Minibinder variants against a universal stress protein

The target is a universal stress protein from Oceanospirillales.

Target sequence: MALPEINTILYTTSLGKHTRPVFRHAVKLAKALNAKIVMLHVVEPIGEMGSALIKNYLPTDLVKKMHDEGIEQIHQEMHQRIEKFCEEELNSLPGSIDLDIEYVIIEGNHTDSILNEAKKRDIQMIVMGAENTFGRHSHTTQQVAKHAKVPVVIVPTGKQFT

Starting binder: GKKELIDRINMVFQLIKDIFDGEKKKLLEMVDEFLKDEDENERENAKDDIRDKYDEDLFVLKLFFKTFIELAEERPN

In silico complex, binder last:
Amino acid sequence: MALPEINTILYTTSLGKHTRPVFRHAVKLAKALNAKIVMLHVVEPIGEMGSALIKNYLPTDLVKKMHDEGIEQIHQEMHQRIEKFCEEELNSLPGSIDLDIEYVIIEGNHTDSILNEAKKRDIQMIVMGAENTFGRHSHTTQQVAKHAKVPVVIVPTGKQFT
Amino acid sequence: GKKELIDRINMVFQLIKDIFDGEKKKLLEMVDEFLKDEDENERENAKDDIRDKYDEDLFVLKLFFKTFIELAEERPN
């Protein structure tokens, strides 16, 4: 049986500060393995009640323009923020780092979306943070580690309270 | 006018935020009731997941309403 090939690493991020150590580990692994990074950000939908309030109180032409143009602007803005973060982090490291990074934004449940994208894209490794935004163990990370069909690298975010 | 529309957008944002805040509070209280026989770490993990979900929901909501305001500002008078 041959050694496993690791050509694509799934890195999932939150928009919070704790992603820096997790991203740096993903970069180290991708560089060492000559692997592509898929940066996945999962966004949950607003919900039925919020949509009803928007529809009932805002002009129909504005709501239509949000649907037709605004949602894509939101995805592009989120993409630009993640890309800017990645560029700043890579530029802050010694040497020149040239990585193949794909940025993906998906609407859905966090755990299900991570597991489904890993299968869909034939991901060989998942890199995630150990802690949530409050510095406690992430339930999403624990559920992904429990159900994933590929190795999961769980990175401490570096927060210490001493 | 445009100012009145922006005021209405901000009002709708606050209405939805109030709904999110209320739902978060209810779910946190339900964890204490429904998981009262679990250890404290299990309850706090469940609460942290709820808090993380609503923090992310609020961020997305803010981005949606920022975009509504930008689109409103692009309208002719």

All structures and binding outcomes here are computed; none was measured.

1. The first mutant is V12F+F20A. In binder helix 1, V12 sits against target L53, I54, Y57 and L58, while F20 grazes target I46. Predicted association is strongly disfavored relative to the start, which is retained. No reliable pose emerges. Phenylalanine may overcrowd the valine's site, though removing the ring at binder position 20 could also be responsible.

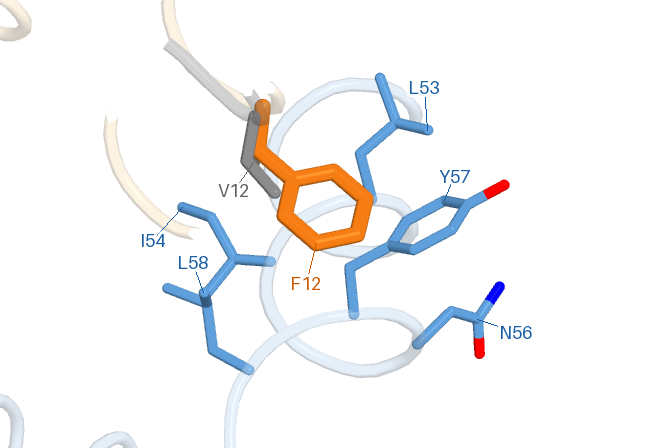
V12F overlaid on the earlier pose, with the old side chain gray, the new one orange, and target L53, I54, Y57 and L58 blue. Dashes in these pictures mark polar contacts in a single prediction; a bond that most other predictions lack is treated as absent in the text.

2. I19W+F68D changes I19, which touches target M49, and helix 2 residue F68, which rests on target I54, L58, L62 and M66. The computed call is far worse, and the swaps are dropped. The binder cannot be placed with confidence. Burying a charge in that hydrophobic patch is a likely cost, although the tryptophan is not tested separately.

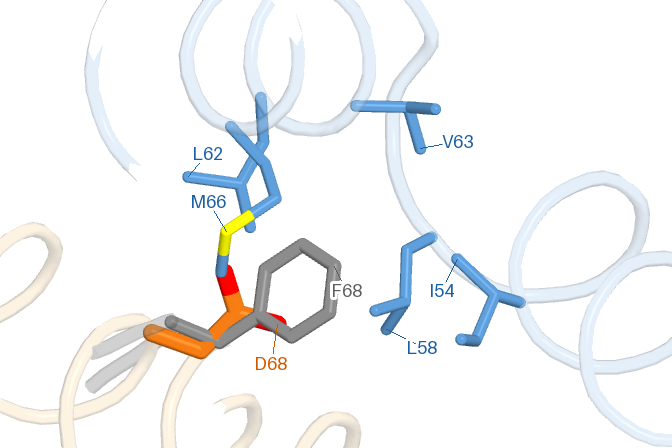
F68D overlaid on the earlier pose, beside target I54, L58, L62 and M66.

3. L5Y+D48S replaces a leucine touching target P59 and L62 and an aspartate salt-bridged to target R136. Modelled in complex, the mutant seems to bind no differently, so the start stays. The pose shifts, with Y5 on target P59 and S48 brushing target K17. New hydrogen bonds to target H18 and H41 may offset the lost bridge.

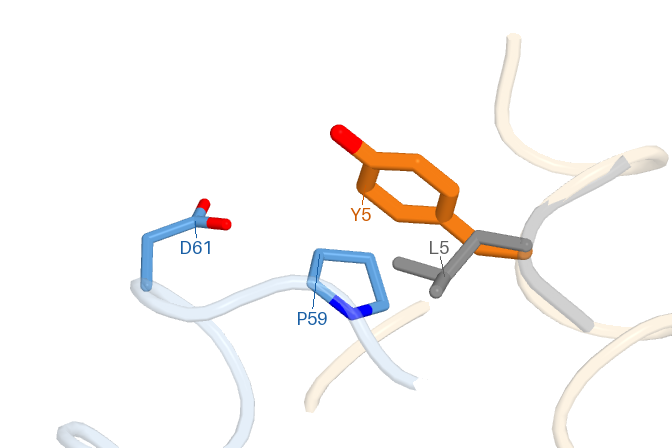
L5Y near target P59 and D61, with the old binder overlaid on the new pose.

4. In F34Y+D49P, the original F34 has no consistent target partner, and D49 lies against target H139. The predicted outcome is a gain of affinity, making this the best design so far. Binder Y34 and V31 now meet target F134, and P49 meets target H18. Covering the aromatic loop residue F134 plausibly helps, but neither swap can be credited alone.

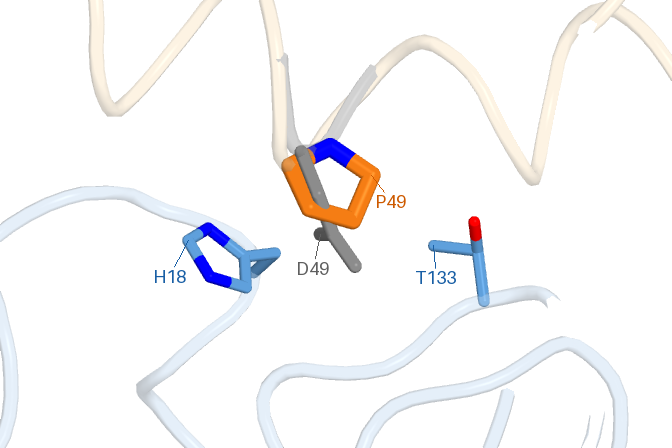
D49P near target H18 and T133, with the old binder overlaid on the new pose.

5. R75K alters a binder loop residue that forms a salt bridge with target D61. Compared with the best design so far, predicted affinity is essentially unchanged, and the swap is not kept. K75 holds no stable contact despite its positive charge, suggesting that the bridge contributes little.

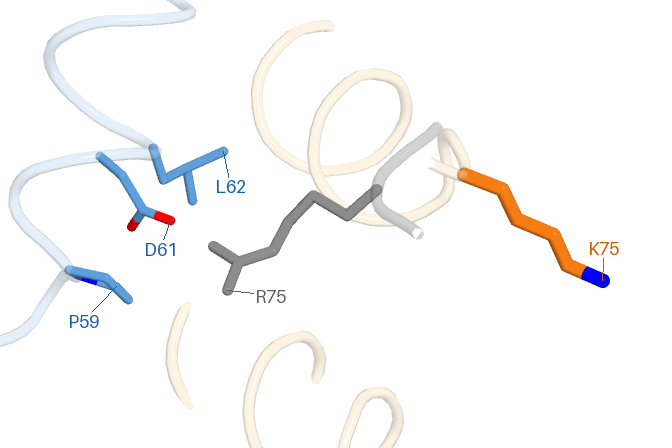
R75K beside target P59, D61 and L62.

6. F59Q+R75H changes that same arginine along with F59, which leans on target M78 and R81. Modelled association is on par with the best design so far, which stays. Q59 only skims target R81, and H75 has no lasting partner. Neither the ring nor the bridge appears essential.

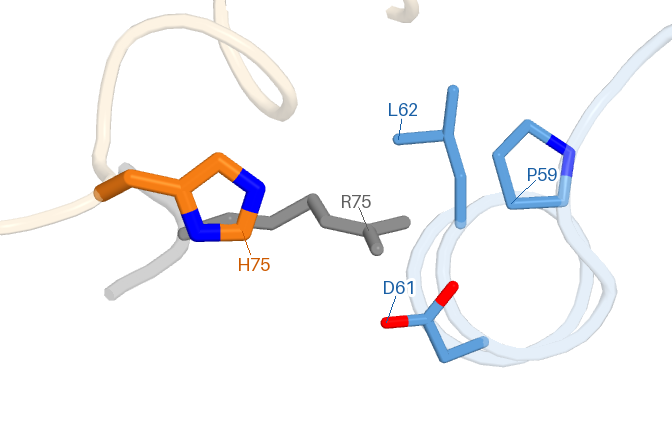
R75H beside target P59, D61 and L62.

7. I16V+F68V shortens I16, which contacts target G50 and I54, and F68, which covers target I54, L58, L62 and M66. The computed call is worse, and the pair is discarded. V16 retains only target G50, and V68 only target L62 and M66. Both let go of target I54, so thinner hydrophobic packing probably explains the loss.

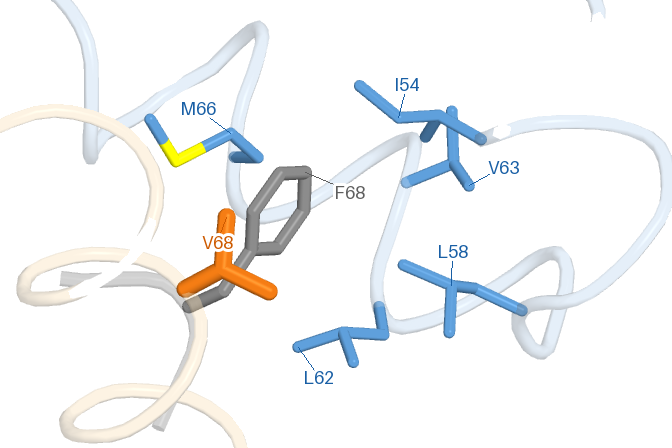
F68V among target I54, L58, L62 and M66.

8. E56D trims a glutamate that touches target S14 and hydrogen-bonds to target H41. The modelled mutant seems to bind about as well, and E56 stays. D56 forms a salt bridge with target R81 instead, perhaps trading one polar interaction for another of similar value.

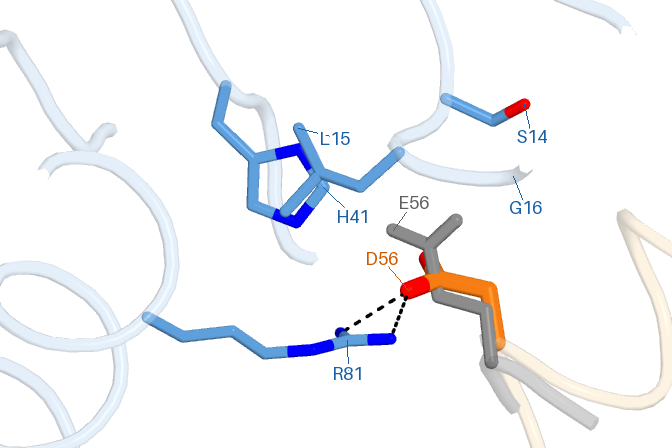
E56D with target S14, H41 and R81.

9. R8W+P49H replaces R8, which lies on target Y57 and hydrogen-bonds to its backbone, and P49, which touches target H18. The prediction is a loss of affinity, so neither swap is kept. W8 preserves both interactions, while H49 keeps target H18, reaches target E131 and hydrogen-bonds to target T157. These contacts do not explain the decline.

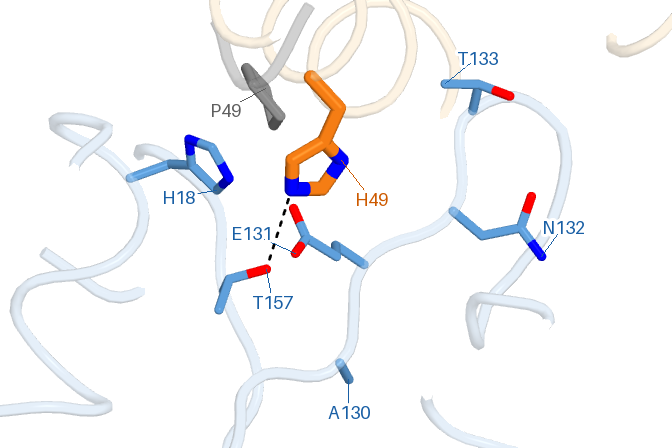
P49H with target H18, E131 and T157.

10. I19M+E42Q varies I19, next to target M49, and E42, which has no regular target contact. Against the best design so far, computed affinity shows no real change, and the mutant is set aside. M19 spans target M49 and L53, but the added reach apparently brings little.

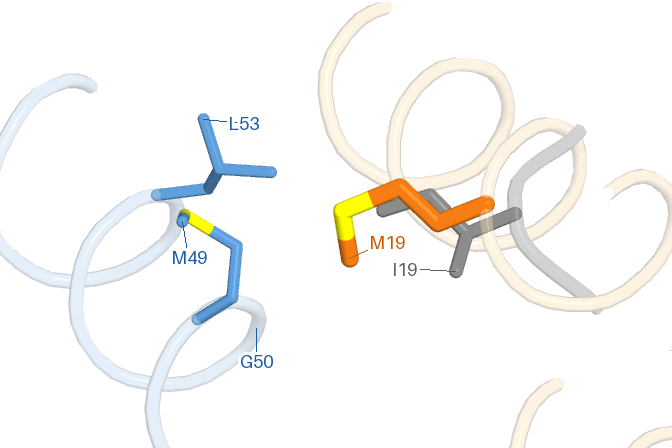
I19M beside target M49, G50 and L53.

11. L63V+L71V shortens two helix 2 leucines: L63 on target I74, E77 and M78, and L71 on target K65 and M66. Predicted association is disfavored, so both leucines stay. V63 exchanges target M78 for Q73, V71 exchanges target M66 for L62, and binder E74 loses its bridge to target K65. Poorer reach to the methionines may matter, as may valine's lower helix propensity.

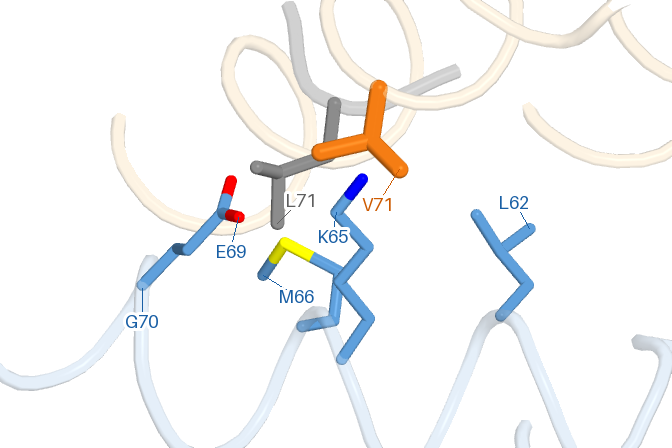
L71V near target L62, K65 and M66.

12. F64K puts lysine in place of a ring that contacts target I46, I54, M66 and I74. The computed call is better, and this becomes the best design so far. K64 keeps only target I74, so the contacts do not account for the gain. A flexible, positive side chain might relieve crowding or suit nearby target E44 and E107, but no salt bridge is seen.

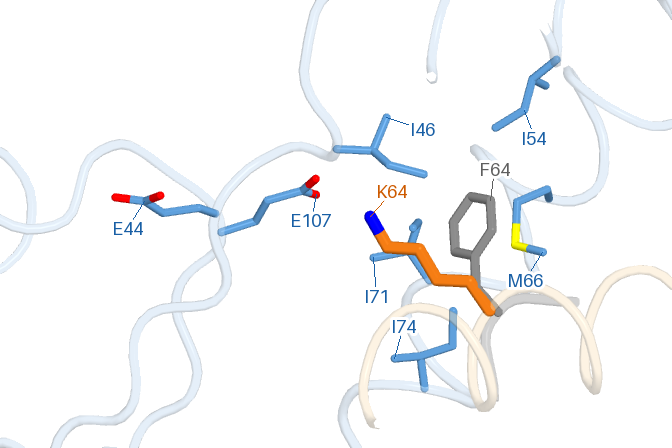
F64K amid target E44, I46, I54, M66, I74 and E107.

13. I19V removes a methyl group from the residue resting on target M49. In the model it seems neither stronger nor weaker as a binder, and it is not adopted. V19 still reaches target M49, suggesting that a modest aliphatic side chain suffices.

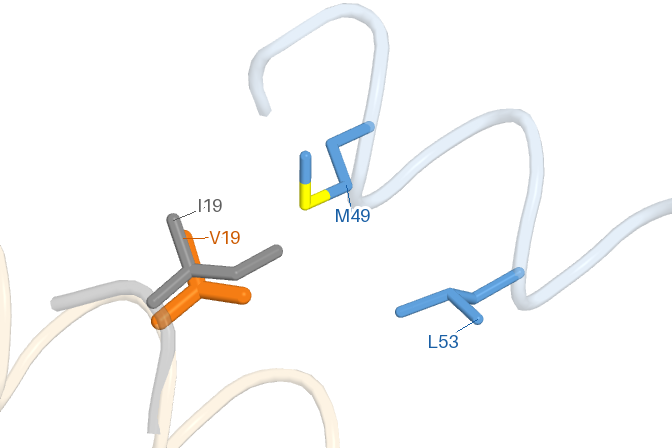
I19V beside target M49 and L53.

14. D52K reverses the charge of a residue in glancing contact with target H18. The predicted outcome is lower affinity, and D52 stays. K52 merely brushes target G16 and H18. With packing so little altered, the cause may be electrostatic, since this target loop also carries the positive K17.

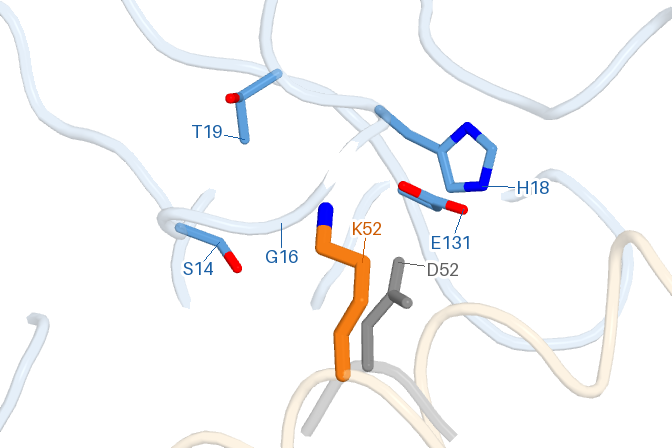
D52K near target G16, H18 and E131.

15. P49D+R75M restores aspartate where P49 now touches target N132, and replaces the arginine bridged to target D61. Compared with the best design so far, the mutant gains predicted affinity and takes its place. D49 hydrogen-bonds to the backbone of target N132 and T133, while M75 lies along target D61, L62 and K65. Binder D52 also gains a hydrogen bond to the target K17 backbone. Loop anchoring, methionine packing or both could be responsible.

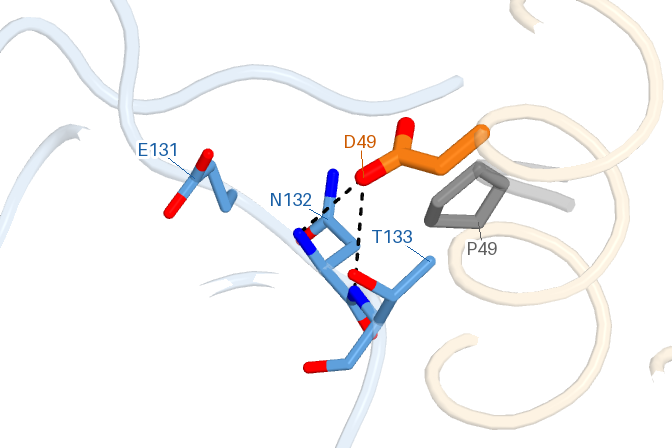
P49D beside target E131, N132 and T133.

16. R8V+I16V changes R8, hydrogen-bonded to the target Y57 backbone, and I16, now against target I46, G50, L53 and I54. Predicted association is level with the best design so far, which stands. V8 rests on target Y57, and V16 gives up only target I54. This tolerance hints that F68V drove the loss in mutant 7, although the backgrounds differ.

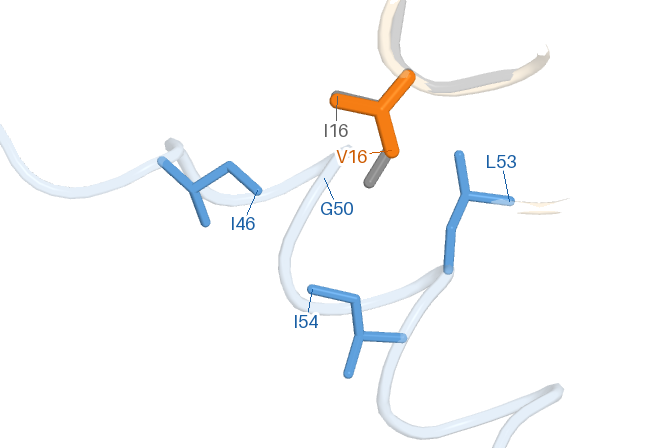
I16V among target I46, G50, L53 and I54.

The best design overall is mutant 15, predicted to bind far better than the start and with a confidently modelled interface. It carries F34Y+F64K+R75M, with position 49 back at aspartate.

Final binder: GKKELIDRINMVFQLIKDIFDGEKKKLLEMVDEYLKDEDENERENAKDDIRDKYDEDLFVLKLKFKTFIELAEEMPN

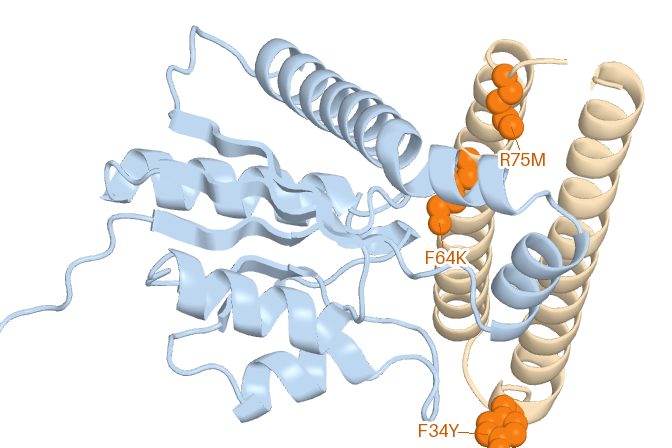
The final complex, with the target pale blue, the binder pale orange, and the side chains changed by F34Y+F64K+R75M as orange spheres.

The predictions favor a hydrophobic binder face over target L53, I54, L58, L62, M66, I74 and M78, built from compact V12, aliphatic I16, aromatic F68, and leucines at 63 and 71. Binder position 64 is an exception, where lysine is preferred to phenylalanine. At the target's loops, the favored arrangement sets binder Y34 on target F134, binder D49 against the backbone of target N132 and T133, and acidic binder D52 beside target K17. Methionine at binder position 75 also belongs to the favored combination.

Binder positions 5, 48, 56 and 59 appear to have some latitude, and 19 accepts isoleucine, valine or methionine. The predictions argue against lysine at binder position 52. With less certainty, because the swaps come in pairs, they also argue against bulk at 12, a small or charged residue at 68, valines at 63 and 71, and the combination of W8 with H49.